# An antibody Fv against bacterial acylphosphatase

The target is a bacterial acylphosphatase, a small enzyme that hydrolyzes acyl phosphates. The site is largely helical, bordered by loops and strands, and mixes charged with nonpolar side chains.

Target sequence: MSATRTVSVIITGRVQGVSYRAWTQAEARVRGLSGFVRNQDDGSVEALFSGPAEVVDQMVALCRSGPPSARVSDISVREGGDPPDTSQFEVLRR

Starting Fv: VH: QVQLQQSGPRLVRPSQTLSLTCAISGDSISNSKVIWSWIRQSPSRGLEWLGRTLYYNSWRNDYAVSVKSRITVNPDTSRNQFTLQLNSVTPEDTALYYCARDTETRPGTFTFAFDYWGQGTLVTVSS VL: QSALTQPASVSGSPGQSITISCTGTSSDDDYGGYVNWYQQHPDKAPKVLLYEYDKRPSGVSSRFSGSKSGNTASLTISGLQAEDQADYHCSSFVYDGELVFGGGTKLTVL

Co-folded model of the target and the binder:
């Protein structure tokens, strides 16, 4: 039985304007993860992934590549945080 | 060689349910590296993706917003097939319906790159 | 959410190069994700020509190439041949797990 794991990530690099949020939502939904993704004002992308631990790890690993046009410099991962209230994976557009 | 063979009725009355079947050979409906979709085509709206079913640790479905309230896509592992059910049809649902396979384009990534398609089923919704 | 816009038709003579555009109408830089291209001959299912803007599946001629600039993806067919006469569709995924198709482009080879 995989325990539910929730991680918050900050993704930096050339990650806005390259379809990063749409890609993240699509791949998280395929994997049944809940959470969100959004652009930050400083040019980074923030995401929260919640689901089975090994699936969350797979999703975080995919974020290092991202969509084809992305150039990821770094991913900062923080364990924990509040699990989302919903089973959906949302793009927060503001 | 992967083949998708479609079957189902070609005439459906308004308000009834449209049901189509896509039988798979050369692959498994439970293959976690592919995703199975229904797509339709009409002269007025062109190609429209309707929904998909996939197996990744469990079964999941996604549906297009335009049909979300009326559509169900069901996998059938014992028959290696998947079905489309579209409830409460109107003449605007008249179209050529296709099933299609979406395959991994990069490890762990799916981009709706449909590599195999069924032959198509023209469904007319008419009184 | 914005639809993908393609020209309704394009024409060219054998041996020429032609380009078909596929443009997202939204200013949101996440619209239009990966663009795929499909060729569809009359009475046939579409066949994938390109995925992820410019990647060719095995068996697709190098005469088909793709590019993107901003919200616009382009399919270029070089050395135009009579068999290239077909409908060409672009697709891309958008938010909320949806796929959208462009309206399609009818290519006439003169």
């Amino acid at each position: 039985m995989s325990a539910t794991r929730t991680v918050s990530v900050i993704i930096t690099g050339r990650v806005q304007g390259v379809s990063y949020r749409a890609w993240t939502q699509a791949e998280a939904r395929v994997r049944g993860l809940s959470g969100f993704v959004r652009n930050q004002d400083d040019g980074s992308v923030e995401a929260l992934f919640s689901g089975p631990a090994e699936v969350v790890d797979q999703m975080v690993a995919l974020c290092r590549s991202g969509p084809p046009s992305a150039r990821v410099s770094d991913i900062s991962v923080r364990e924990g945080g509040d699990p989302p209230d919903t089973s959906q994976f949302e793009v927060l557009r503001r | 060689q992967v083949q998708l063979q479609q079957s189902g009725p070609r005439l459906v009355r308004p308000s009834q349910t449209l049901s189509l079947t896509c039988a798979i050979s050369g692959d498994s409906i439970s293959n976690s590296k592919v995703i199975w979709s229904w797509i339709r085509q009409s002269p007025s709206r062109g190609l429209e993706w309707l929904g998909r079913t996939l197996y990744y640790n469990s079964w999941r479905n996604d549906y297009a917003v335009s049909v979300k309230s009326r559509i169900t896509v069901n996998p059938d592992t014992s028959r290696n097939q998947f079905t489309l059910q579209l409830n409460s049809v109107t003449p605007e649902d008249t179209a050529l319906y296709y099933c299609a396979r979406d395959t991994e384009t990069r490890p762990g990534t799916f981009t709706f790159a449909f590599d195999y398609w069924g032959q198509g089923t023209l469904v007319t919704v008419s009184s | 959410q914005s639809a993908l816009t393609q020209p309704a038709s394009v024409s060219g003579s054998p041996g020429q190069s032609i380009t078909i555009s596929c443009t997202g109408t939204s200013s949101d830089d996440d619209y239009g994700g990966y663009v795929n291209w499909y060729q569809q001959h009359p009475d046939k299912a579409p066949k994938v020509l390109l995925y992820e803007y410019d990647k060719r599946p095995s068996g697709v001629s190098s005469r088909f190439s793709g590019s993107k600039s901003g919200n616009t993806a382009s399919l270029t067919i070089s050395g135009l041949q009579a068999e290239d006469q077909a409908d060409y569709h672009c697709s891309s995924f958008v938010y909320d797990g949806e796929l959208v198709f462009g309206g399609g482009t009818k290519l006439t080879v003169l």

Binder residues carry VH or VL and are numbered sequentially along each chain; unlabelled residues are the target's. All structures and binding outcomes here are computed, and none has been tested experimentally.

## The light-chain loops and CDR-H3

What would you expect VH p.Glu104Tyr + VL p.Asp29Glu to do to binding?

Result: Probably strengthen it, and this mutant becomes the current lead. The contacts do not readily say why: VH position 104 makes none steadily, and VL position 29 loses its bonds to Gly17 and Arg21. Elsewhere, VH Phe112 settles onto Ala26 and Val30.

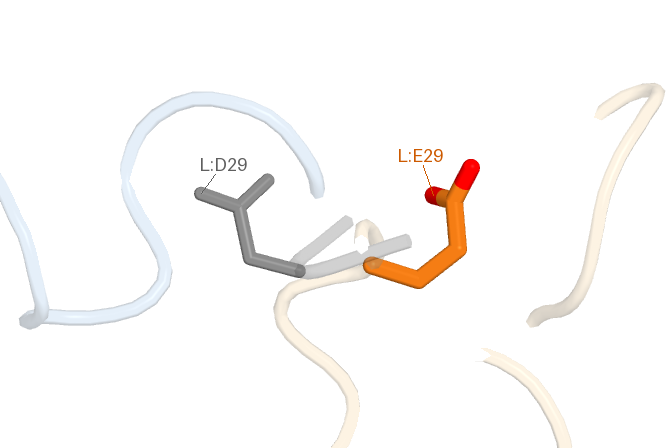
VL p.Asp29Glu, old side chain gray and new orange, with no target residue (blue in other close-ups) near enough to draw. The close-ups each come from a single predicted structure, whose polar contacts are dashed; a bond that most other predictions lack is treated as absent in the text.

True or false: VL p.Phe93Tyr changes the current lead's binding very little?

Result: False; predicted binding improves, and we keep the mutation. The ring still rests on Ala26, while the added hydroxyl apparently supplies a new hydrogen bond to Gln25.

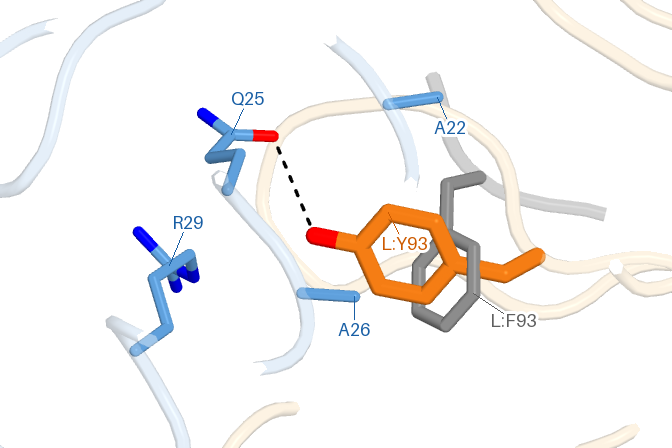
VL p.Phe93Tyr beside Gln25 and Ala26.

Does VH p.Phe112Ile sacrifice binding strength?

Result: Yes, a great deal in the prediction. The phenylalanine covers Ala26 and Val30, which a shorter, branched isoleucine may fail to reach. The mutant cannot be placed reliably, so this remains a guess.

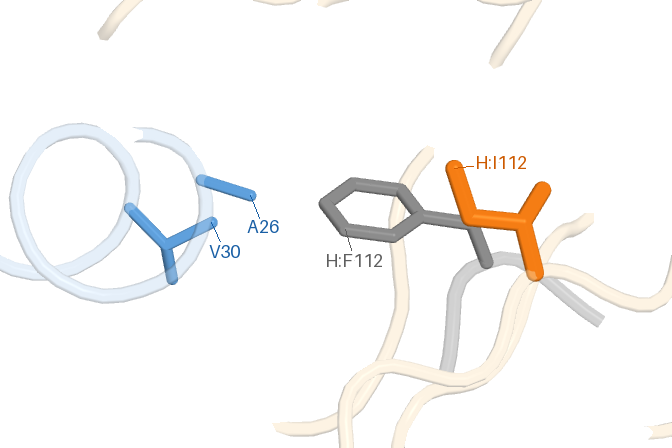
VH p.Phe112Ile beside Ala26 and Val30.

Does VL p.Glu29Ile + VL p.Tyr53Ser reduce affinity?

Result: Yes, predicted affinity falls sharply, and the binding geometry is uncertain. In the current lead, VL Glu29 now pairs with Arg21 and bonds to the Ser19 backbone, while VL Tyr53 bonds to Ser69. Losing either polar side chain could matter.

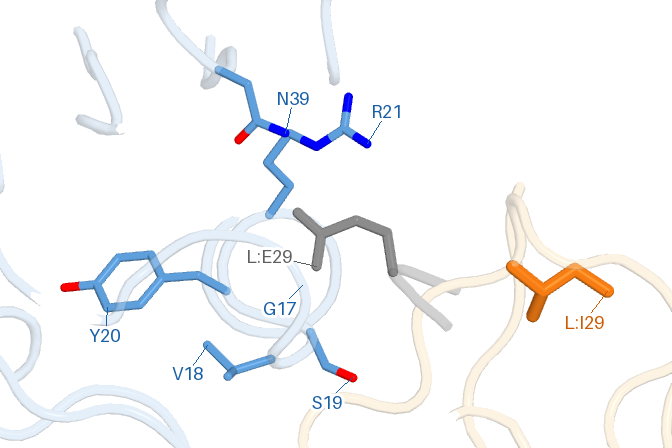
VL p.Glu29Ile, overlaid on the earlier pose, near Ser19 and Arg21.

## Around Val30, Arg31 and Trp23

How should VH p.Leu54Phe + VH p.Tyr56Trp affect binding, if at all?

Result: It probably weakens it greatly. VH position 54 still touches Val30, but the tryptophan lies against Val30 and Arg31, giving up tyrosine's Val55 contact and Gln58 hydrogen bond. Extra bulk seems a poor substitute.

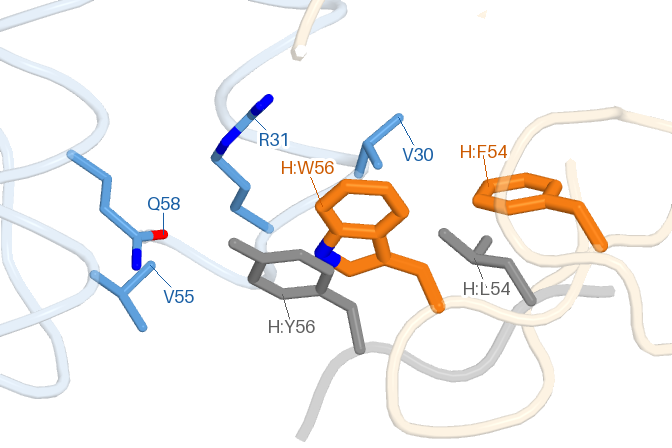
VH p.Leu54Phe + VH p.Tyr56Trp with Val30, Arg31, Val55 and Gln58.

True or false: VH p.Thr109Ser + VH p.Phe110Leu makes little difference?

Result: False; modelled binding deteriorates. Serine hydrogen-bonds to Glu27 where threonine packed. Leucine keeps the backbone bond to Glu27 and the Val30 contact but loses Arg31, perhaps because a flat ring lies better along arginine.

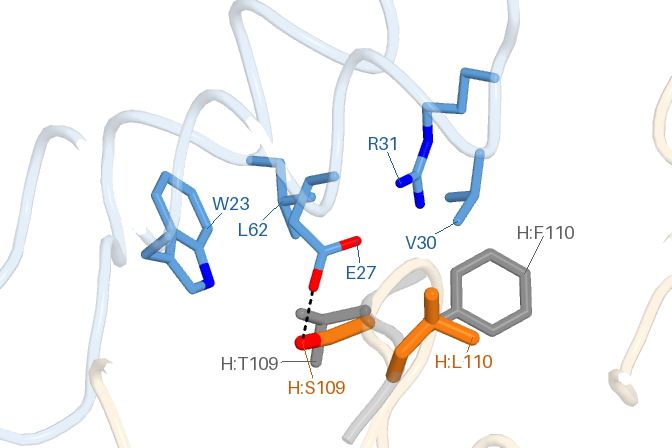
VH p.Thr109Ser + VH p.Phe110Leu with Glu27, Val30 and Arg31.

Does VH p.Leu54Asn + VH p.Arg60Thr + VL p.Gly33Phe cost binding strength?

Result: No, predicted strength improves, and all three join the current lead. VH Asn54 trades packing against Val30 for a hydrogen bond to its backbone, while VH Ile35 and VH Arg52 take up that packing. VH Thr60 largely withdraws from Gly32. VL Phe33 exchanges glycine's backbone bond to Ser19 for contact with Trp23, Pro67 and Pro68, natural partners for an aromatic ring. We cannot apportion the credit.

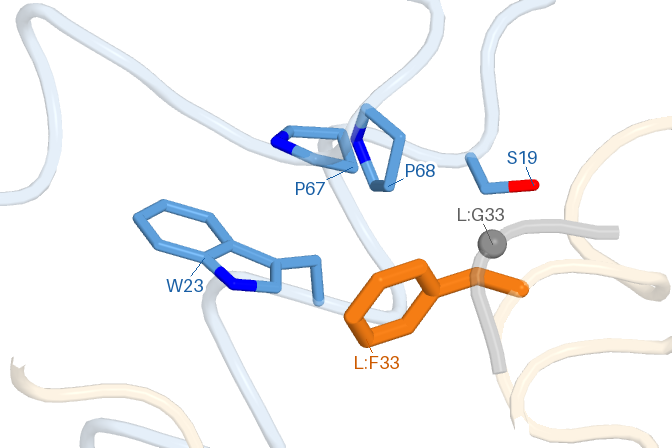
VL p.Gly33Phe with Ser19, Trp23, Pro67 and Pro68.

## The charged rim and CDR-H2

Does VH p.Tyr56Arg + VL p.Asp96Asn + VL p.Gly97Trp lower affinity?

Result: Yes, computed affinity drops steeply. VH Arg56 loses Val55 and Gln58 and puts a positive charge near Arg31, plausibly repelling it. VL Asn96 still bonds to Gln25 and adds Glu90, and VL Trp97 spreads along the helix that glycine only grazed, but the whole binder shifts.

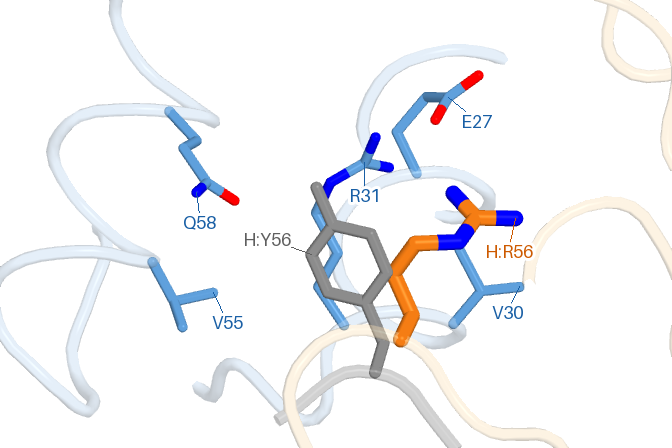
VH p.Tyr56Arg with Val30, Arg31, Val55 and Gln58.

What do you expect from VL p.Asp28Gln + VL p.Tyr31Asp + VL p.Asp96Tyr?

Result: Probably weaker binding. VL Gln28 forfeits salt bridges to Arg21 and Arg93, and VL Tyr96 swaps bonds to Gln25 for one to Arg93. VL Asp31 engages Ser19 and Arg21, but VL Asp30 loses contacts there, so the new acid may merely displace its neighbour.

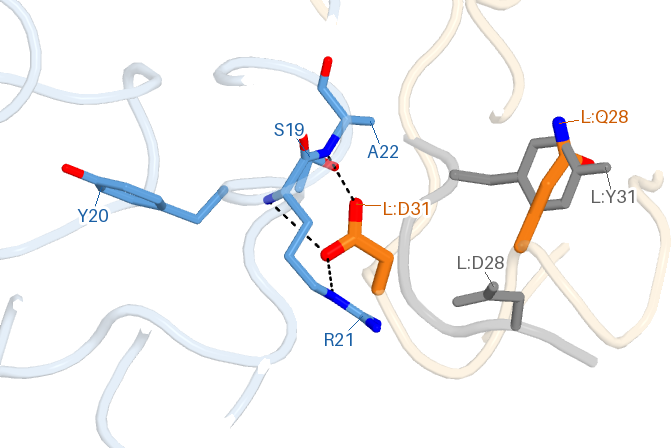
VL p.Asp28Gln + VL p.Tyr31Asp near Ser19 and Arg21, the old binder overlaid on the new pose.

True or false: VH p.Asn57Tyr + VH p.Gly108Leu + VL p.Gly97Leu leaves binding much as it is?

Result: False; it is predicted to deteriorate. VH Tyr57 keeps Val55 and adds Glu54 and Gln58, VH Leu108 adds Leu62, and VL Leu97 finds no lasting partner. The cost may lie elsewhere: VL Asp28 loses Arg93, and VL Asp96 approaches the like-charged Glu90.

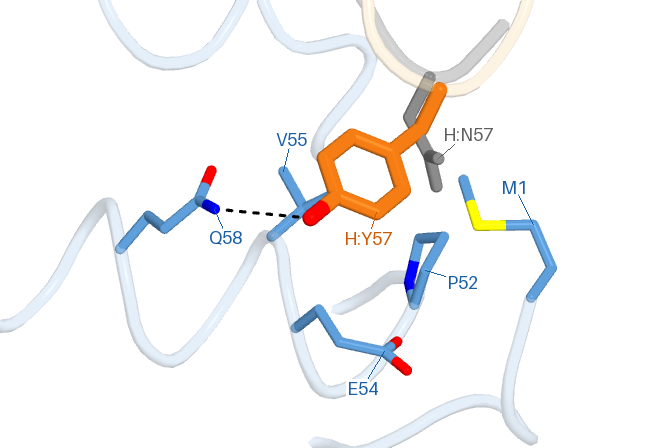
VH p.Asn57Tyr with Glu54, Val55 and Gln58.

Does VH p.Asn54Leu + VL p.Tyr93Phe sacrifice strength?

Result: Yes, modelled binding weakens. These reversions offer packing against Val30 and Ala26 but remove the hydrogen bonds to the Val30 backbone and Gln25, suggesting that those polar contacts are useful.

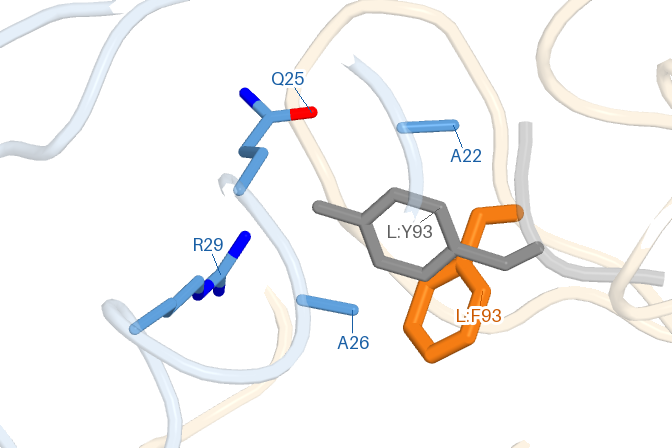
VL p.Tyr93Phe beside Gln25 and Ala26.

## Along the Ala26 helix and the Ser19 loop

Does VL p.Gly97Phe reduce affinity?

Result: No, predicted affinity is about level, and the current lead stays. Phenylalanine lies against Arg29 and Val30, whereas glycine hardly reaches the target. Added contact need not mean added strength.

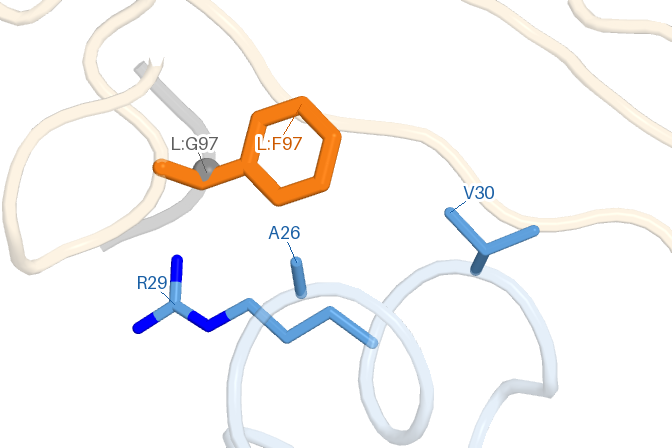
VL p.Gly97Phe with Ala26, Arg29 and Val30.

What, if anything, would VH p.Phe112Tyr + VL p.Tyr34Gly do to binding?

Result: Probably almost nothing, and neither is kept. VL Gly34 abandons Trp23, Ala26 and a hydrogen bond to Glu27. VH Tyr112 leaves Val30 but holds Ala26 and bonds to Glu27 itself, which may compensate.

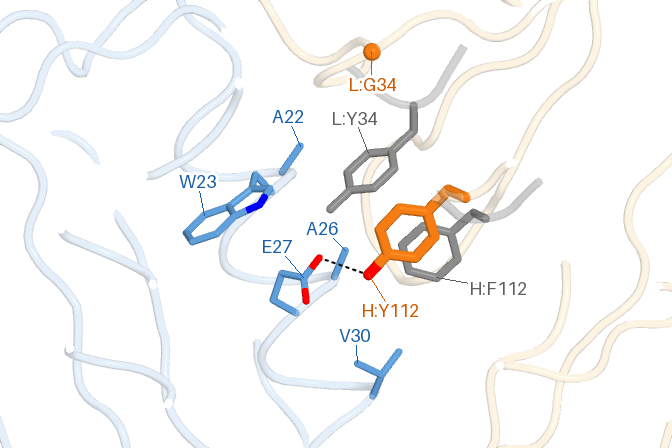
VH p.Phe112Tyr + VL p.Tyr34Gly with Trp23, Ala26 and Glu27.

True or false: VH p.Thr60Arg + VL p.Phe33Gly + VL p.Tyr93Phe hardly alters binding?

Result: False; computed binding worsens. VH Arg60 regains Gly32, but the ring against Trp23 and the prolines disappears, as does the bond from VL position 93 to Gln25. Both losses may contribute.

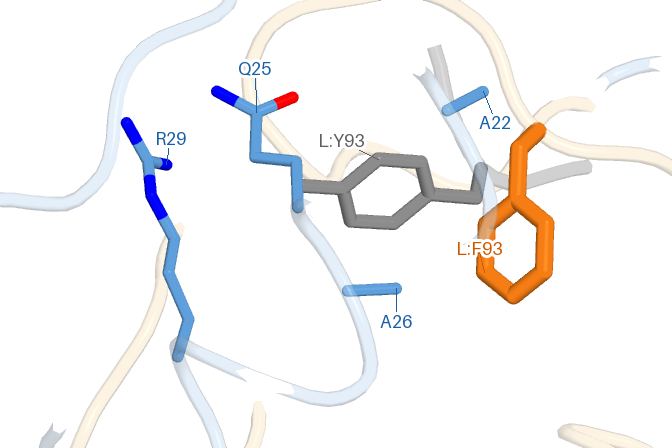
VL p.Tyr93Phe with Ala22, Gln25 and Ala26.

Does VH p.Phe112Ile + VL p.Asp30Glu give up binding strength?

Result: Yes, the predicted loss is large. Isoleucine lets go of Ala26 and Val30, and the binder moves. VL Glu30 keeps the Arg21 salt bridge but loses aspartate's fit against Ser19 and Ala22. Given its earlier result alone, the isoleucine could be enough to explain this.

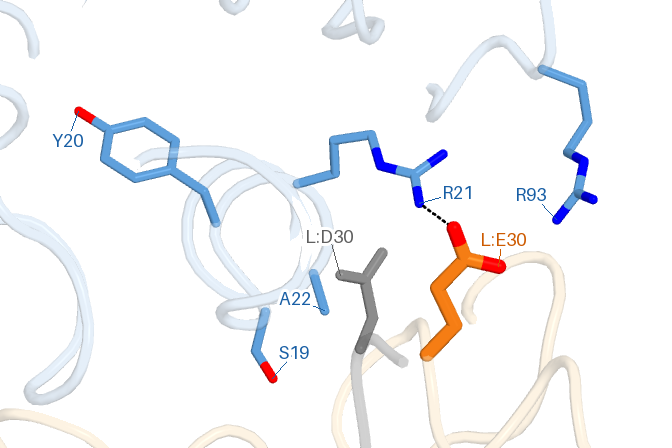
VL p.Asp30Glu with Ser19, Arg21 and Ala22.

Does VH p.Asn54Trp + VH p.Tyr56Trp + VL p.Tyr93Gln reduce affinity?

Result: Yes, modelled affinity is far lower. VH Trp54 preserves the bond to the Val30 backbone, but VH Trp56 again misses Val55 and Gln58, and VL Gln93 only brushes Gln25 and Ala26. Each tyrosine's combination of ring and hydroxyl seems hard to replace.

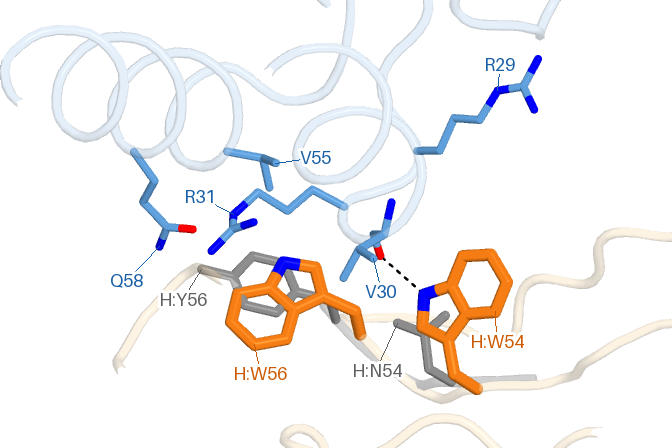
VH p.Asn54Trp + VH p.Tyr56Trp with Val30, Arg31, Val55 and Gln58.

What would you expect of VL p.Gly32Phe + VL p.Tyr34Pro + VL p.Gly97Glu?

Result: Probably little change in binding, so the current lead stands. VL Pro34 touches Ser19 and Pro68 in place of Trp23, Ala26 and Glu27. VL Phe32 gains a backbone bond to Ser19, and VL Glu97 has no stable partner. Gains and losses may cancel.

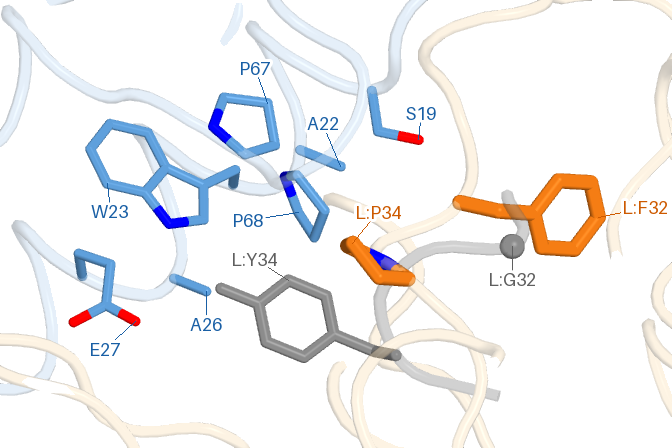
VL p.Gly32Phe + VL p.Tyr34Pro with Ser19, Trp23, Glu27 and Pro68.

## The whole interface

The best design carries VH p.Leu54Asn + VH p.Arg60Thr + VH p.Glu104Tyr + VL p.Asp29Glu + VL p.Gly33Phe + VL p.Phe93Tyr. It is predicted to bind far better than the starting Fv, with moderate confidence in the modelled interface.

Final Fv: VH: QVQLQQSGPRLVRPSQTLSLTCAISGDSISNSKVIWSWIRQSPSRGLEWLGRTNYYNSWTNDYAVSVKSRITVNPDTSRNQFTLQLNSVTPEDTALYYCARDTYTRPGTFTFAFDYWGQGTLVTVSS VL: QSALTQPASVSGSPGQSITISCTGTSSDEDYGFYVNWYQQHPDKAPKVLLYEYDKRPSGVSSRFSGSKSGNTASLTISGLQAEDQADYHCSSYVYDGELVFGGGTKLTVL

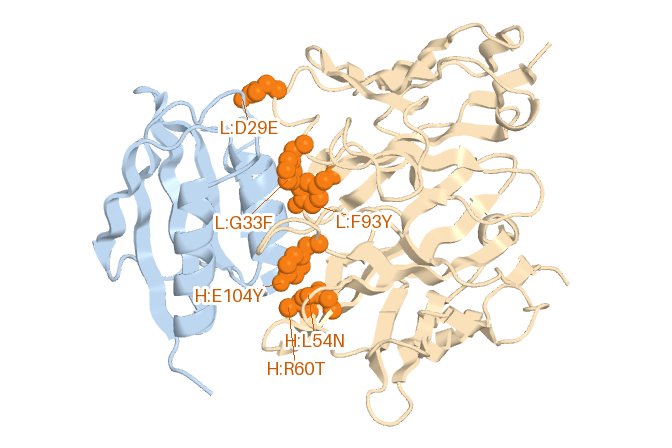
The final complex, target pale blue and binder pale orange, with side chains changed from the start as orange spheres.

What does this target want? Along the helix, the predictions favor aromatic rings: VH Phe112 over Ala26 and Val30, VL Tyr93 on Ala26 with its hydroxyl toward Gln25, and, less certainly, VH Phe110 against Val30.

On the evidence of combined mutations, they also favor VL Phe33 against Trp23 and the prolines, a small polar VH Asn54 at the Val30 backbone, and VH Tyr56 reaching Val55 and Gln58. Acids at VL positions 28 to 30 suit Arg21. VL positions 34 and 97 accept some very different side chains, though without predicted gain.

The predictions argue against isoleucine at VH position 112 and, from combinations only, against tryptophan or arginine at VH position 56, like charges facing each other, and removing the acids around Arg21.